Side-chain replacements in a nanobody against a RelE/StbE family toxin

An aspartate on a helical face, close to a hydrophobic patch of leucine and methionine, marks this site on the target, an addiction module toxin of the RelE/StbE family. All structures and outcomes below are computed predictions, untested by experiment.

Target sequence: MKYKVIIRQKAEKQLNKLDDSMKLKIMRYIKQNLNNTDNPKKFGKALRYNLKGFWRYRVENYRIIAKIEKDKLVILIVQIDKRDKIYI

Starting nanobody: EVQLVESGGGLVQPGGSLRLSCAASGFNLSSNYLSWVRQAPGKGLEWIGRINYDGNPRYNPSLKSLVTISRDNSKNTLYLQMNSLRAEDTATYYCARMAIYYIDNFYWGQGTTVTVSS

Predicted complex (target, then binder):
Amino acid sequence: MKYKVIIRQKAEKQLNKLDDSMKLKIMRYIKQNLNNTDNPKKFGKALRYNLKGFWRYRVENYRIIAKIEKDKLVILIVQIDKRDKIYI
Amino acid sequence: EVQLVESGGGLVQPGGSLRLSCAASGFNLSSNYLSWVRQAPGKGLEWIGRINYDGNPRYNPSLKSLVTISRDNSKNTLYLQMNSLRAEDTATYYCARMAIYYIDNFYWGQGTTVTVSS
């Protein structure tokens, strides 16, 4: 069973604000590692405390924050920020 | 069905010029956001530039003096003109369809290899 990536409006806006080089690297990561994967947890880390239920992936200095919806086979990308920020 | 095919790579001497082509099929270039990128052997991906919907290009500041991006909508083809080539410009060059809304529509071509050597 393969998961599809959906990029939420906030994450989309964050991605569009990135310089073209970083945007490209993040989009490539999502395409190659997350979209159509049968193992969405493979490269991610489950977050804790106030972010419990979310997963984090890293691309250089950026974090991709996602919710894995097993029942819908969806990886919902909710936030893309530099890794020194902690927001949902 | 959707394809990007790069061509025009080859061996070129230092100081030389080369024009690369990216032929698109399955979609119109004029309605899409496209970039040129390159990867030197053993190196990371480097963004070269893009062409906006209005046909105006934008470039990586470090490469702006060396490259020119254009397109021909009647041939559905994107171009990368490179001048004053140096050994460090040796790389595989790709064009990419940037489709943020629908990640399935984000595509890379197979690349065309440019070797700058005496």

Numbering is sequential along each chain. Every replacement is made in the template, the best nanobody so far. Initially, the binder's CDR1 and CDR2 loops meet target Asp20, its framework covers target Asp20, Ser21, Leu24 and Arg28, and its CDR3 spans the surface around target Met27 and Lys31.

(1) The variant has leucine in place of Tyr33 (CDR1), histidine in place of Arg50 (CDR2) and tryptophan in place of Ile100 (CDR3). Tyr33 hydrogen-bonds to target Asp20, Arg50 salt-bridges to it, and Ile100 rests against target Leu15, Lys23 and Met27. Swapping these in is predicted to leave a weaker binder. No reliable pose emerges; lost polar bonds or tryptophan's bulk could be responsible.

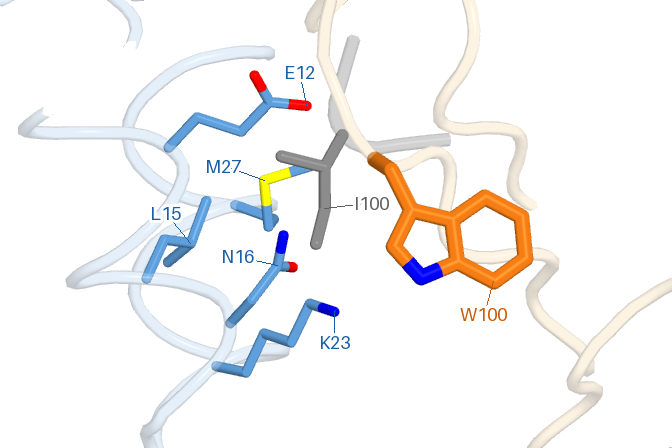
Tryptophan in place of Ile100 near target Leu15, Lys23 and Met27, with the old side chain gray, the new orange and target residues blue. These views use one predicted model apiece and draw its polar contacts as dashes; the description keeps to bonds found in a majority of the models.

(2) Phenylalanine stands in place of Tyr33, leucine in place of Ile100 and tyrosine in place of Phe106. The CDR3 residue Phe106 lies against target Leu24, Met27, Arg28 and Lys31, with a backbone hydrogen bond to Lys31. As modelled, the combination appears to impair binding. The pose is uncertain, so contacts cannot explain why such conservative changes fare poorly.

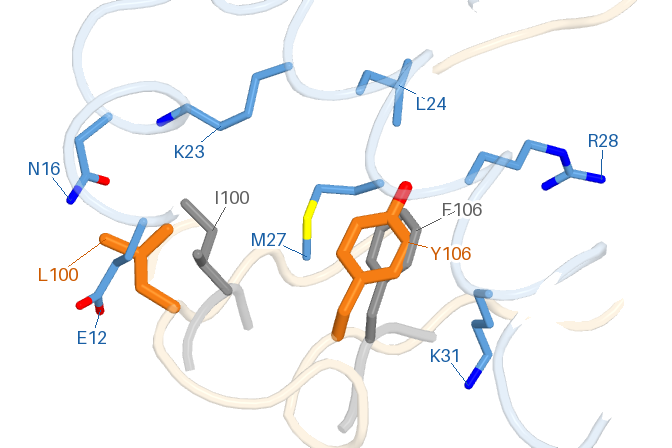
Tyrosine in place of Phe106 and leucine in place of Ile100, near target Lys23, Met27 and Lys31.

(3) Histidine goes in place of Tyr33, and phenylalanine in place of both Ile100 and Tyr101, a CDR3 residue that touches and hydrogen-bonds to target Glu12. In summary, the prediction is a setback. The binder is not placed confidently. An aromatic ring may fit position 100 poorly, although every variant so far also removes Tyr33.

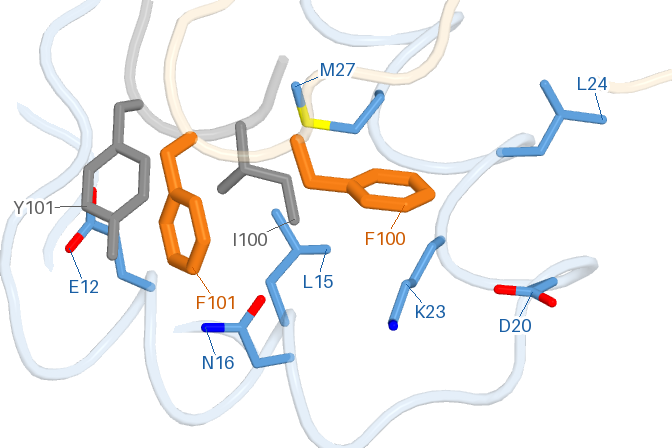
Phenylalanine in place of Ile100 and Tyr101, near target Glu12, Leu15 and Lys23.

(4) The variant has asparagine in place of Ser35 (CDR1), arginine in place of Tyr101 and valine in place of Ile103 (CDR3). Ser35 has no steady contact, while Ile103 meets target Ile30, Lys31 and Asn35. Swapping these in is predicted to give a stronger binder, which becomes the template. Binder Asn35 reaches target Leu24, Arg101 only grazes target Glu12, and Val103 adds target Val5 and Ile7 to isoleucine's contacts. The smaller valine may seat better between strand and helix, though its contribution is not isolated.

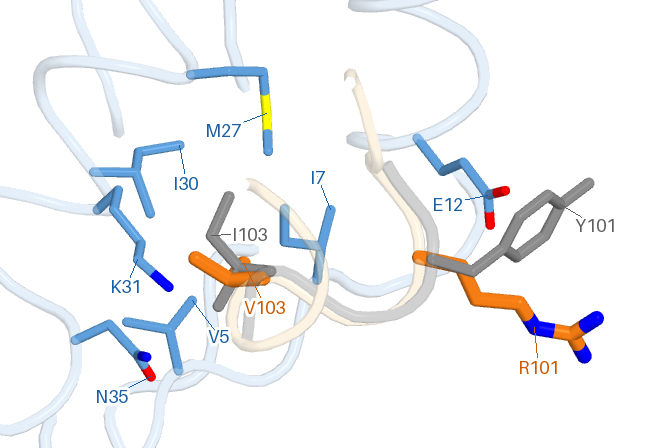
Valine in place of Ile103 and arginine in place of Tyr101, near target Val5, Ile7, Glu12 and Ile30.

(5) Serine stands in place of Arg101, threonine in place of Asp104 and tryptophan in place of Phe106. In CDR3, Asp104 makes a salt bridge to target Lys4, a hydrogen bond to target Asn35 and a backbone hydrogen bond to target Lys31. The modelled set appears to impair binding severely. No dependable pose remains, perhaps because threonine lacks the charge to pair with lysine.

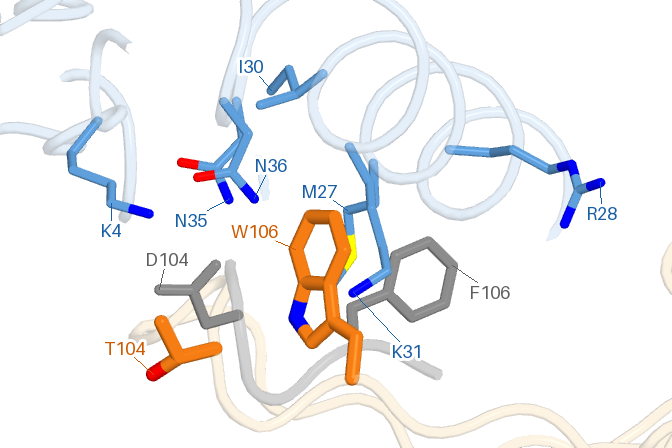
Tryptophan in place of Phe106 and threonine in place of Asp104, near target Lys4, Arg28 and Lys31.

(6) Aspartate goes in place of binder Asn35, which touches target Leu24, with isoleucine in place of Arg101 and asparagine in place of Asp104. The predicted result is a large setback, and the pose is unresolved. Asparagine keeps aspartate's shape without its charge, while a new carboxylate beside target Leu24 may be costly to bury.

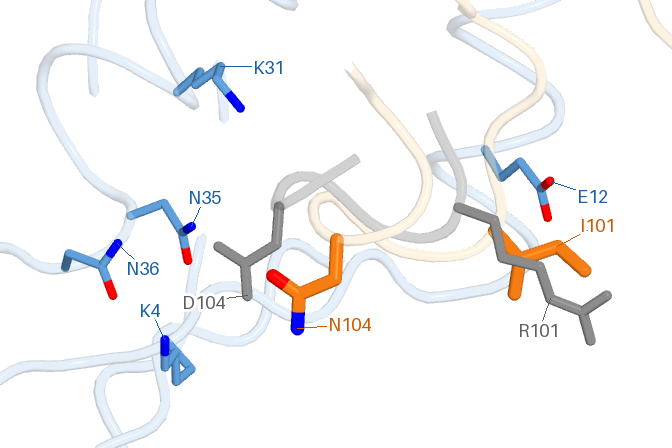
Asparagine in place of Asp104 and isoleucine in place of Arg101, near target Lys4, Glu12 and Asn35.

(7) The variant has asparagine in place of Arg50, arginine in place of Asp104 and isoleucine in place of Phe106. The first two originals pair with target Asp20 and Lys4. Swapping these in is expected to leave a much weaker binder. No trustworthy pose is found. Both charge pairs are removed, and Arg104 would probably repel target Lys4.

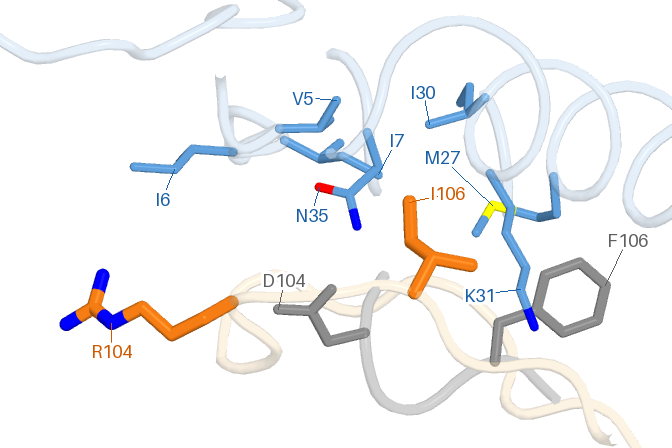
Isoleucine in place of Phe106 and arginine in place of Asp104, near target Met27, Lys31 and Asn35.

(8) Within CDR3, leucine stands in place of Met98, aspartate in place of Ala99 and asparagine in place of Phe106. Met98 contacts target Leu24 and Met27, Ala99 brushes Met27, and Phe106 covers target Met27, Arg28 and Lys31. As modelled, the trio appears to enhance binding, and all three enter the template. Leu98 keeps target Leu24, Asp99 still brushes Met27, and Asn106 retains only the backbone bond to Lys31. Elsewhere, Ile100 gains target Asn16, and Arg50 loses its packing against target Asp20 but keeps the salt bridge. A polar residue may suit the charged surroundings of position 106, but contacts alone do not explain the gain.

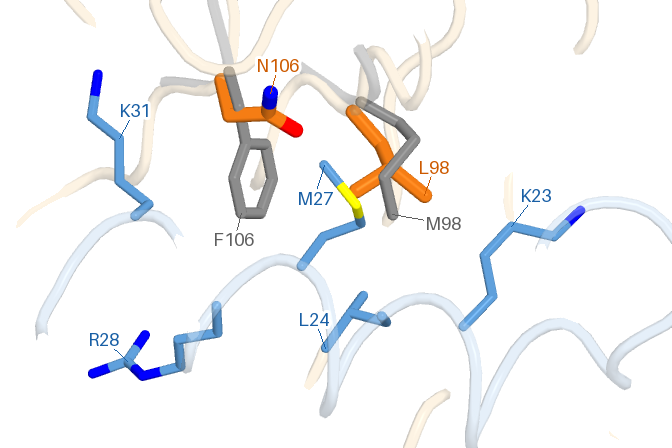
Asparagine in place of Phe106 and leucine in place of Met98, near target Leu24, Met27 and Lys31.

(9) Glutamate goes in place of Leu98, asparagine in place of Val103 and tyrosine in place of Asp104. The originals meet target Leu24, the patch around target Ile30, and target Lys4, respectively. In summary, a large setback is predicted. There is no credible pose, plausibly because polar groups now face hydrophobic surfaces and a salt bridge is gone.

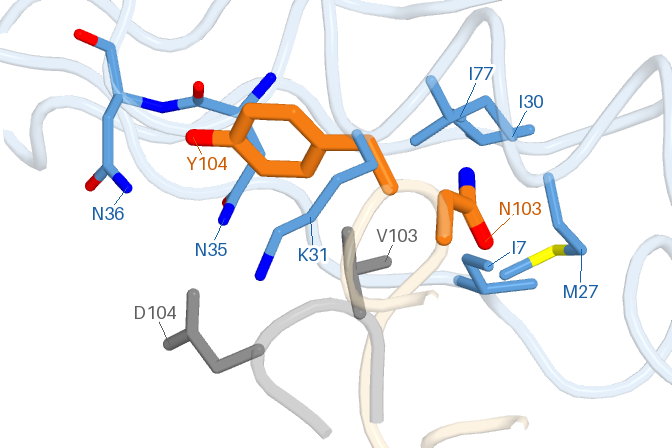
Asparagine in place of Val103 and tyrosine in place of Asp104, laid onto the template's pose near target Ile7, Ile30 and Asn35.

(10) The variant has histidine in place of Arg50, threonine in place of Asp99 and phenylalanine in place of Asp104, whose respective target neighbours are Asp20, Met27 and Lys4. Swapping these in is predicted to leave a far weaker binder. Its placement is uncertain. As in variant 7, removing two salt bridges is a likely cause.

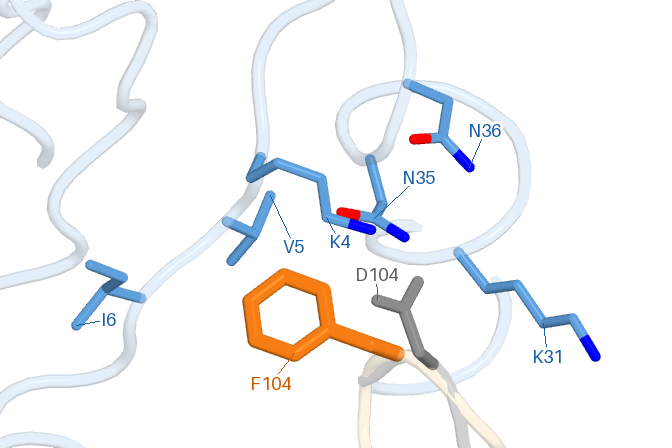
Phenylalanine in place of Asp104, near target Lys4, Lys31 and Asn35.

(11) Isoleucine stands in place of Pro57, lysine in place of Arg58 and phenylalanine in place of Asn106. In CDR2, Pro57 has no steady contact and Arg58 skims target Asp20. The modelled combination appears to impair binding. Yet Lys58 salt-bridges to target Asp20, Arg50 regains packing there, and Phe106 covers target Leu24, Met27, Arg28 and Lys31. Ile57 finds no partner. Losing proline's rigidity or restoring the ring may outweigh the added contacts.

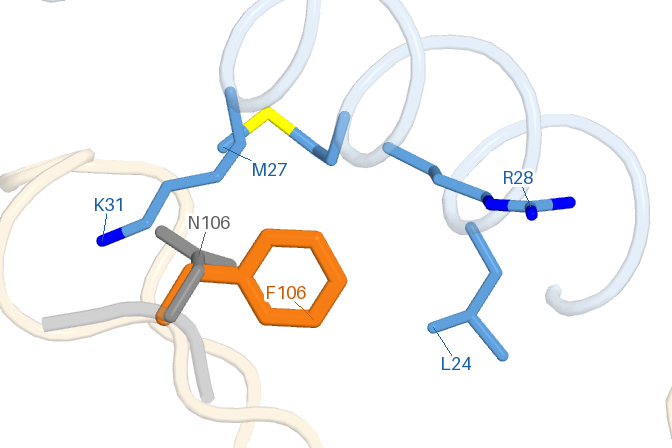
Phenylalanine in place of Asn106, near target Leu24, Met27, Arg28 and Lys31.

(12) Tryptophan goes in place of Tyr33, serine in place of binder Asn35 and phenylalanine in place of Asn106. In this template Tyr33 lacks a steady contact, and Asn35 just reaches target Leu24. The predicted result is a large setback. Neither Trp33 nor Ser35 engages the target. Phe106 packs broadly and Val103 gains a backbone bond to target Lys31, but Leu98 and framework Trp108 lose target Leu24, suggesting a less favorable seating.

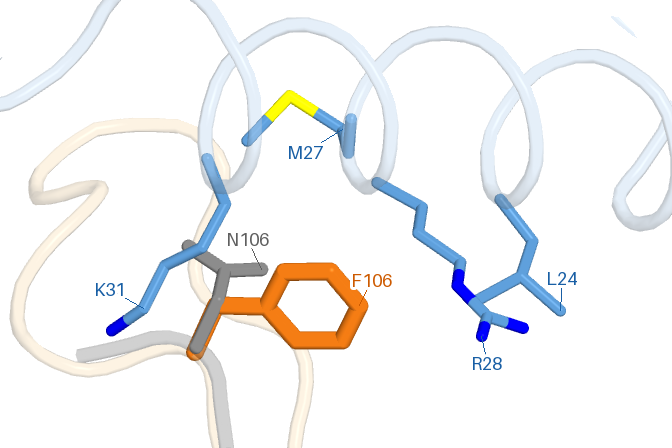
Phenylalanine in place of Asn106, beside target Leu24, Met27, Arg28 and Lys31.

(13) The variant has isoleucine in place of both Pro57 and Leu98, the latter touching target Leu24, and phenylalanine in place of Asn106. Swapping these in is expected to leave a weaker binder. Ile57 makes no steady contact, Ile98 shifts to target Met27, Phe106 covers target Met27, Arg28 and Lys31, and Ile100 loses target Asn16. The recurring phenylalanine is a suspect, though never changed alone.

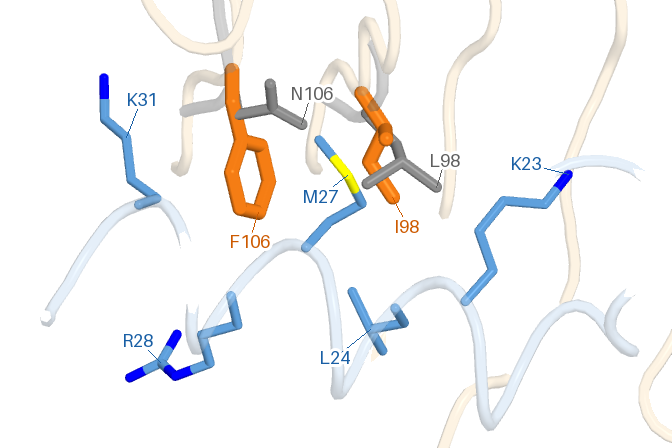
Phenylalanine in place of Asn106 and isoleucine in place of Leu98, near target Leu24, Met27 and Lys31.

(14) Histidine stands in place of Leu98, phenylalanine in place of Asp104 and aspartate in place of Asn106, residues that meet target Leu24, Lys4 and Lys31, respectively. As modelled, these appear to impair binding greatly. No convincing pose results, consistent with the earlier variants lacking Asp104.

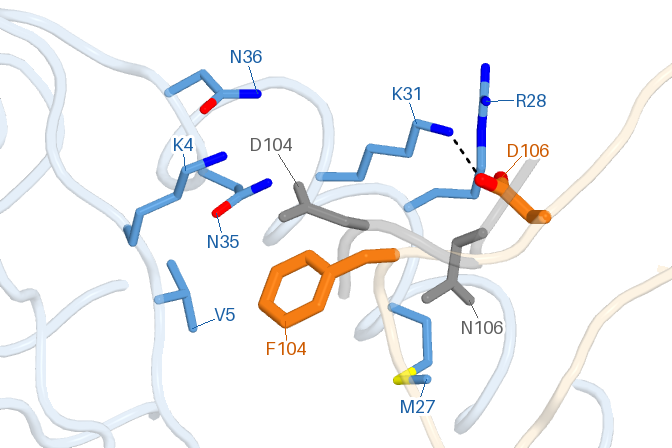
Phenylalanine in place of Asp104 and aspartate in place of Asn106, near target Lys4, Arg28 and Lys31.

(15) Threonine goes in place of Asn28 (CDR1), aspartate in place of Asn56 (CDR2) and serine in place of Asn106. Only Asn106 has a steady contact, its backbone bond to target Lys31. In summary, the prediction is a setback. Ser106 keeps that bond and the others remain unengaged, so the contacts offer no explanation.

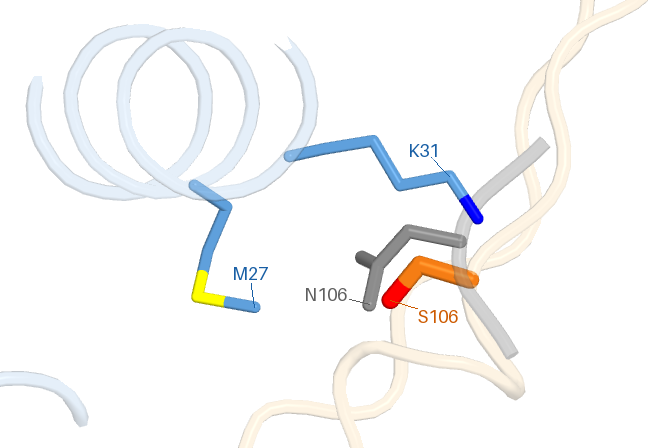
Serine in place of Asn106, near target Met27 and Lys31.

(16) The variant has isoleucine in place of Leu29, methionine in place of Leu34 and lysine in place of Arg58. The CDR1 leucines lack steady contacts, and Arg58 grazes target Asp20. Swapping these in is predicted to give a stronger binder, the new template. Lys58 salt-bridges to target Asp20 and Arg50 regains packing there, while Leu98 loses target Leu24. The added charge pair may help, but it also forms in variant 11, so Ile29 and Met34, still off the interface, could contribute indirectly.

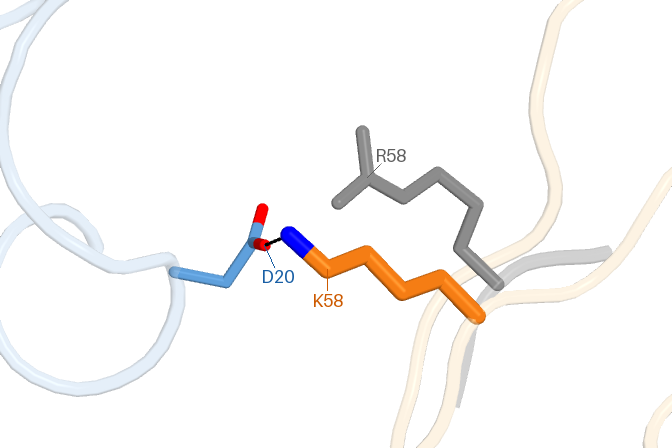
Lysine in place of Arg58, near target Asp20.

(17) Serine stands in place of both Asn32 (CDR1) and Asn56, and leucine in place of Asn52 (CDR2). None of these asparagines steadily touches the target. The modelled set appears to leave binding about the same, and the template is kept. The new residues are likewise unengaged, which may explain the tolerance. Tyr33 regains its bond to target Asp20 and Leu98 its contact with target Leu24, while Arg50 loses packing against Asp20.

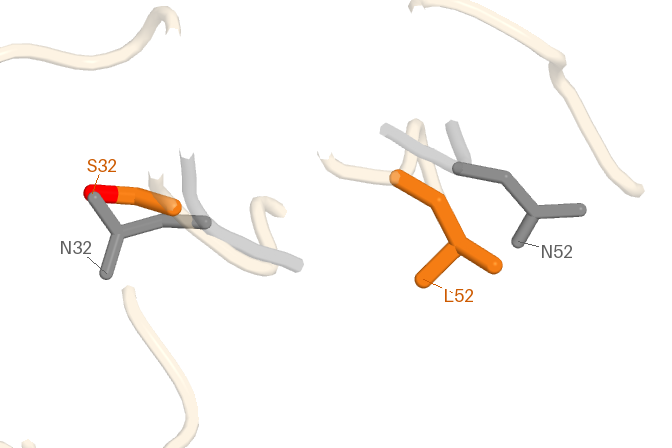
Serine in place of Asn32 and leucine in place of Asn52, with no target residue near enough to draw.

(18) Phenylalanine goes in place of Ile100, histidine in place of Arg101 and leucine in place of Asp104. Here Ile100 contacts target Glu12, Leu15, Asn16, Lys23 and Met27, while Arg101 and Asp104 salt-bridge to target Glu12 and Lys4. The predicted result is a large setback. No reliable pose survives, possibly through lost charge pairs and crowding at position 100.

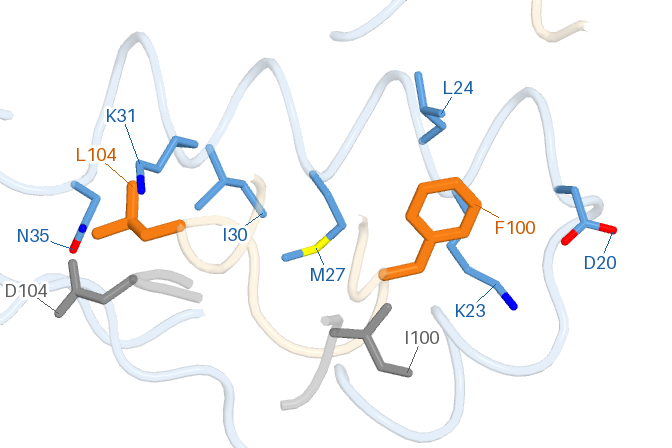
Phenylalanine in place of Ile100 and leucine in place of Asp104, laid onto the template's pose near target Lys23, Met27 and Lys31.

(19) The variant has phenylalanine in place of both binder Asn35 and Asn106, which meet target Leu24 and Lys31, and methionine in place of Val103, which reaches target Val5 and Ile7. Swapping these in is predicted to leave a much weaker binder. Phe35 meets target Asp20 instead, Met103 trades the strand contacts for target Met27, and Phe106 packs broadly. Leu98 loses target Lys23, Ile100 loses target Asn16, and Asp104 loses its bond to target Asn35. The added bulk probably displaces CDR3.

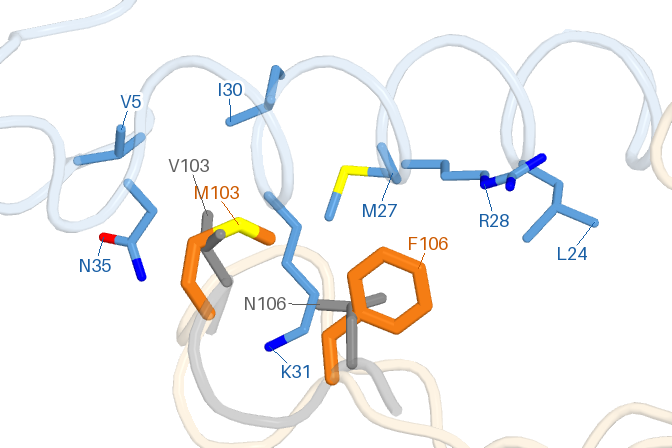
Methionine in place of Val103 and phenylalanine in place of Asn106, near target Met27, Ile30 and Lys31.

The best design is variant 16, which also carries the replacements of variants 4 and 8. It is predicted to bind far better than the starting nanobody, with moderate confidence in its interface.

Final sequence: EVQLVESGGGLVQPGGSLRLSCAASGFNISSNYMNWVRQAPGKGLEWIGRINYDGNPKYNPSLKSLVTISRDNSKNTLYLQMNSLRAEDTATYYCARLDIRYVDNNYWGQGTTVTVSS

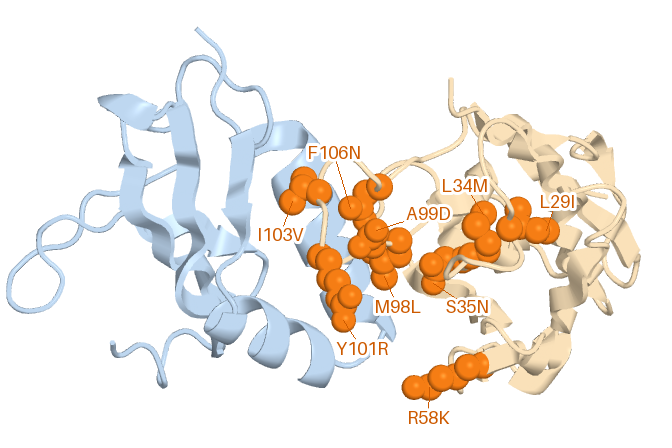
The final complex, with the target pale blue, the binder pale orange and side chains differing from the start as orange spheres.

The predictions favor complementary charges around a compact hydrophobic centre, although no replacement is tested alone. Binder Arg50 and Lys58 pair with target Asp20, Arg101 with target Glu12, and Asp104 with target Lys4. Branched aliphatic residues suit the centre: Leu98 and Ile100 against target Lys23 and Met27, and Val103 among target Val5, Ile7 and Ile30. Asparagine is favored at binder positions 35 and 106, while framework Val37, Leu45, Trp47 and Trp108 cover the target helix from Asp20 to Arg28.

The clearest change to avoid is removing Asp104, since every variant lacking it is predicted to bind far worse. The predictions also disfavor variants that replace Arg50, put aromatic rings at position 100, put longer or polar side chains at 103, or restore phenylalanine at 106, despite the extra contacts that ring makes.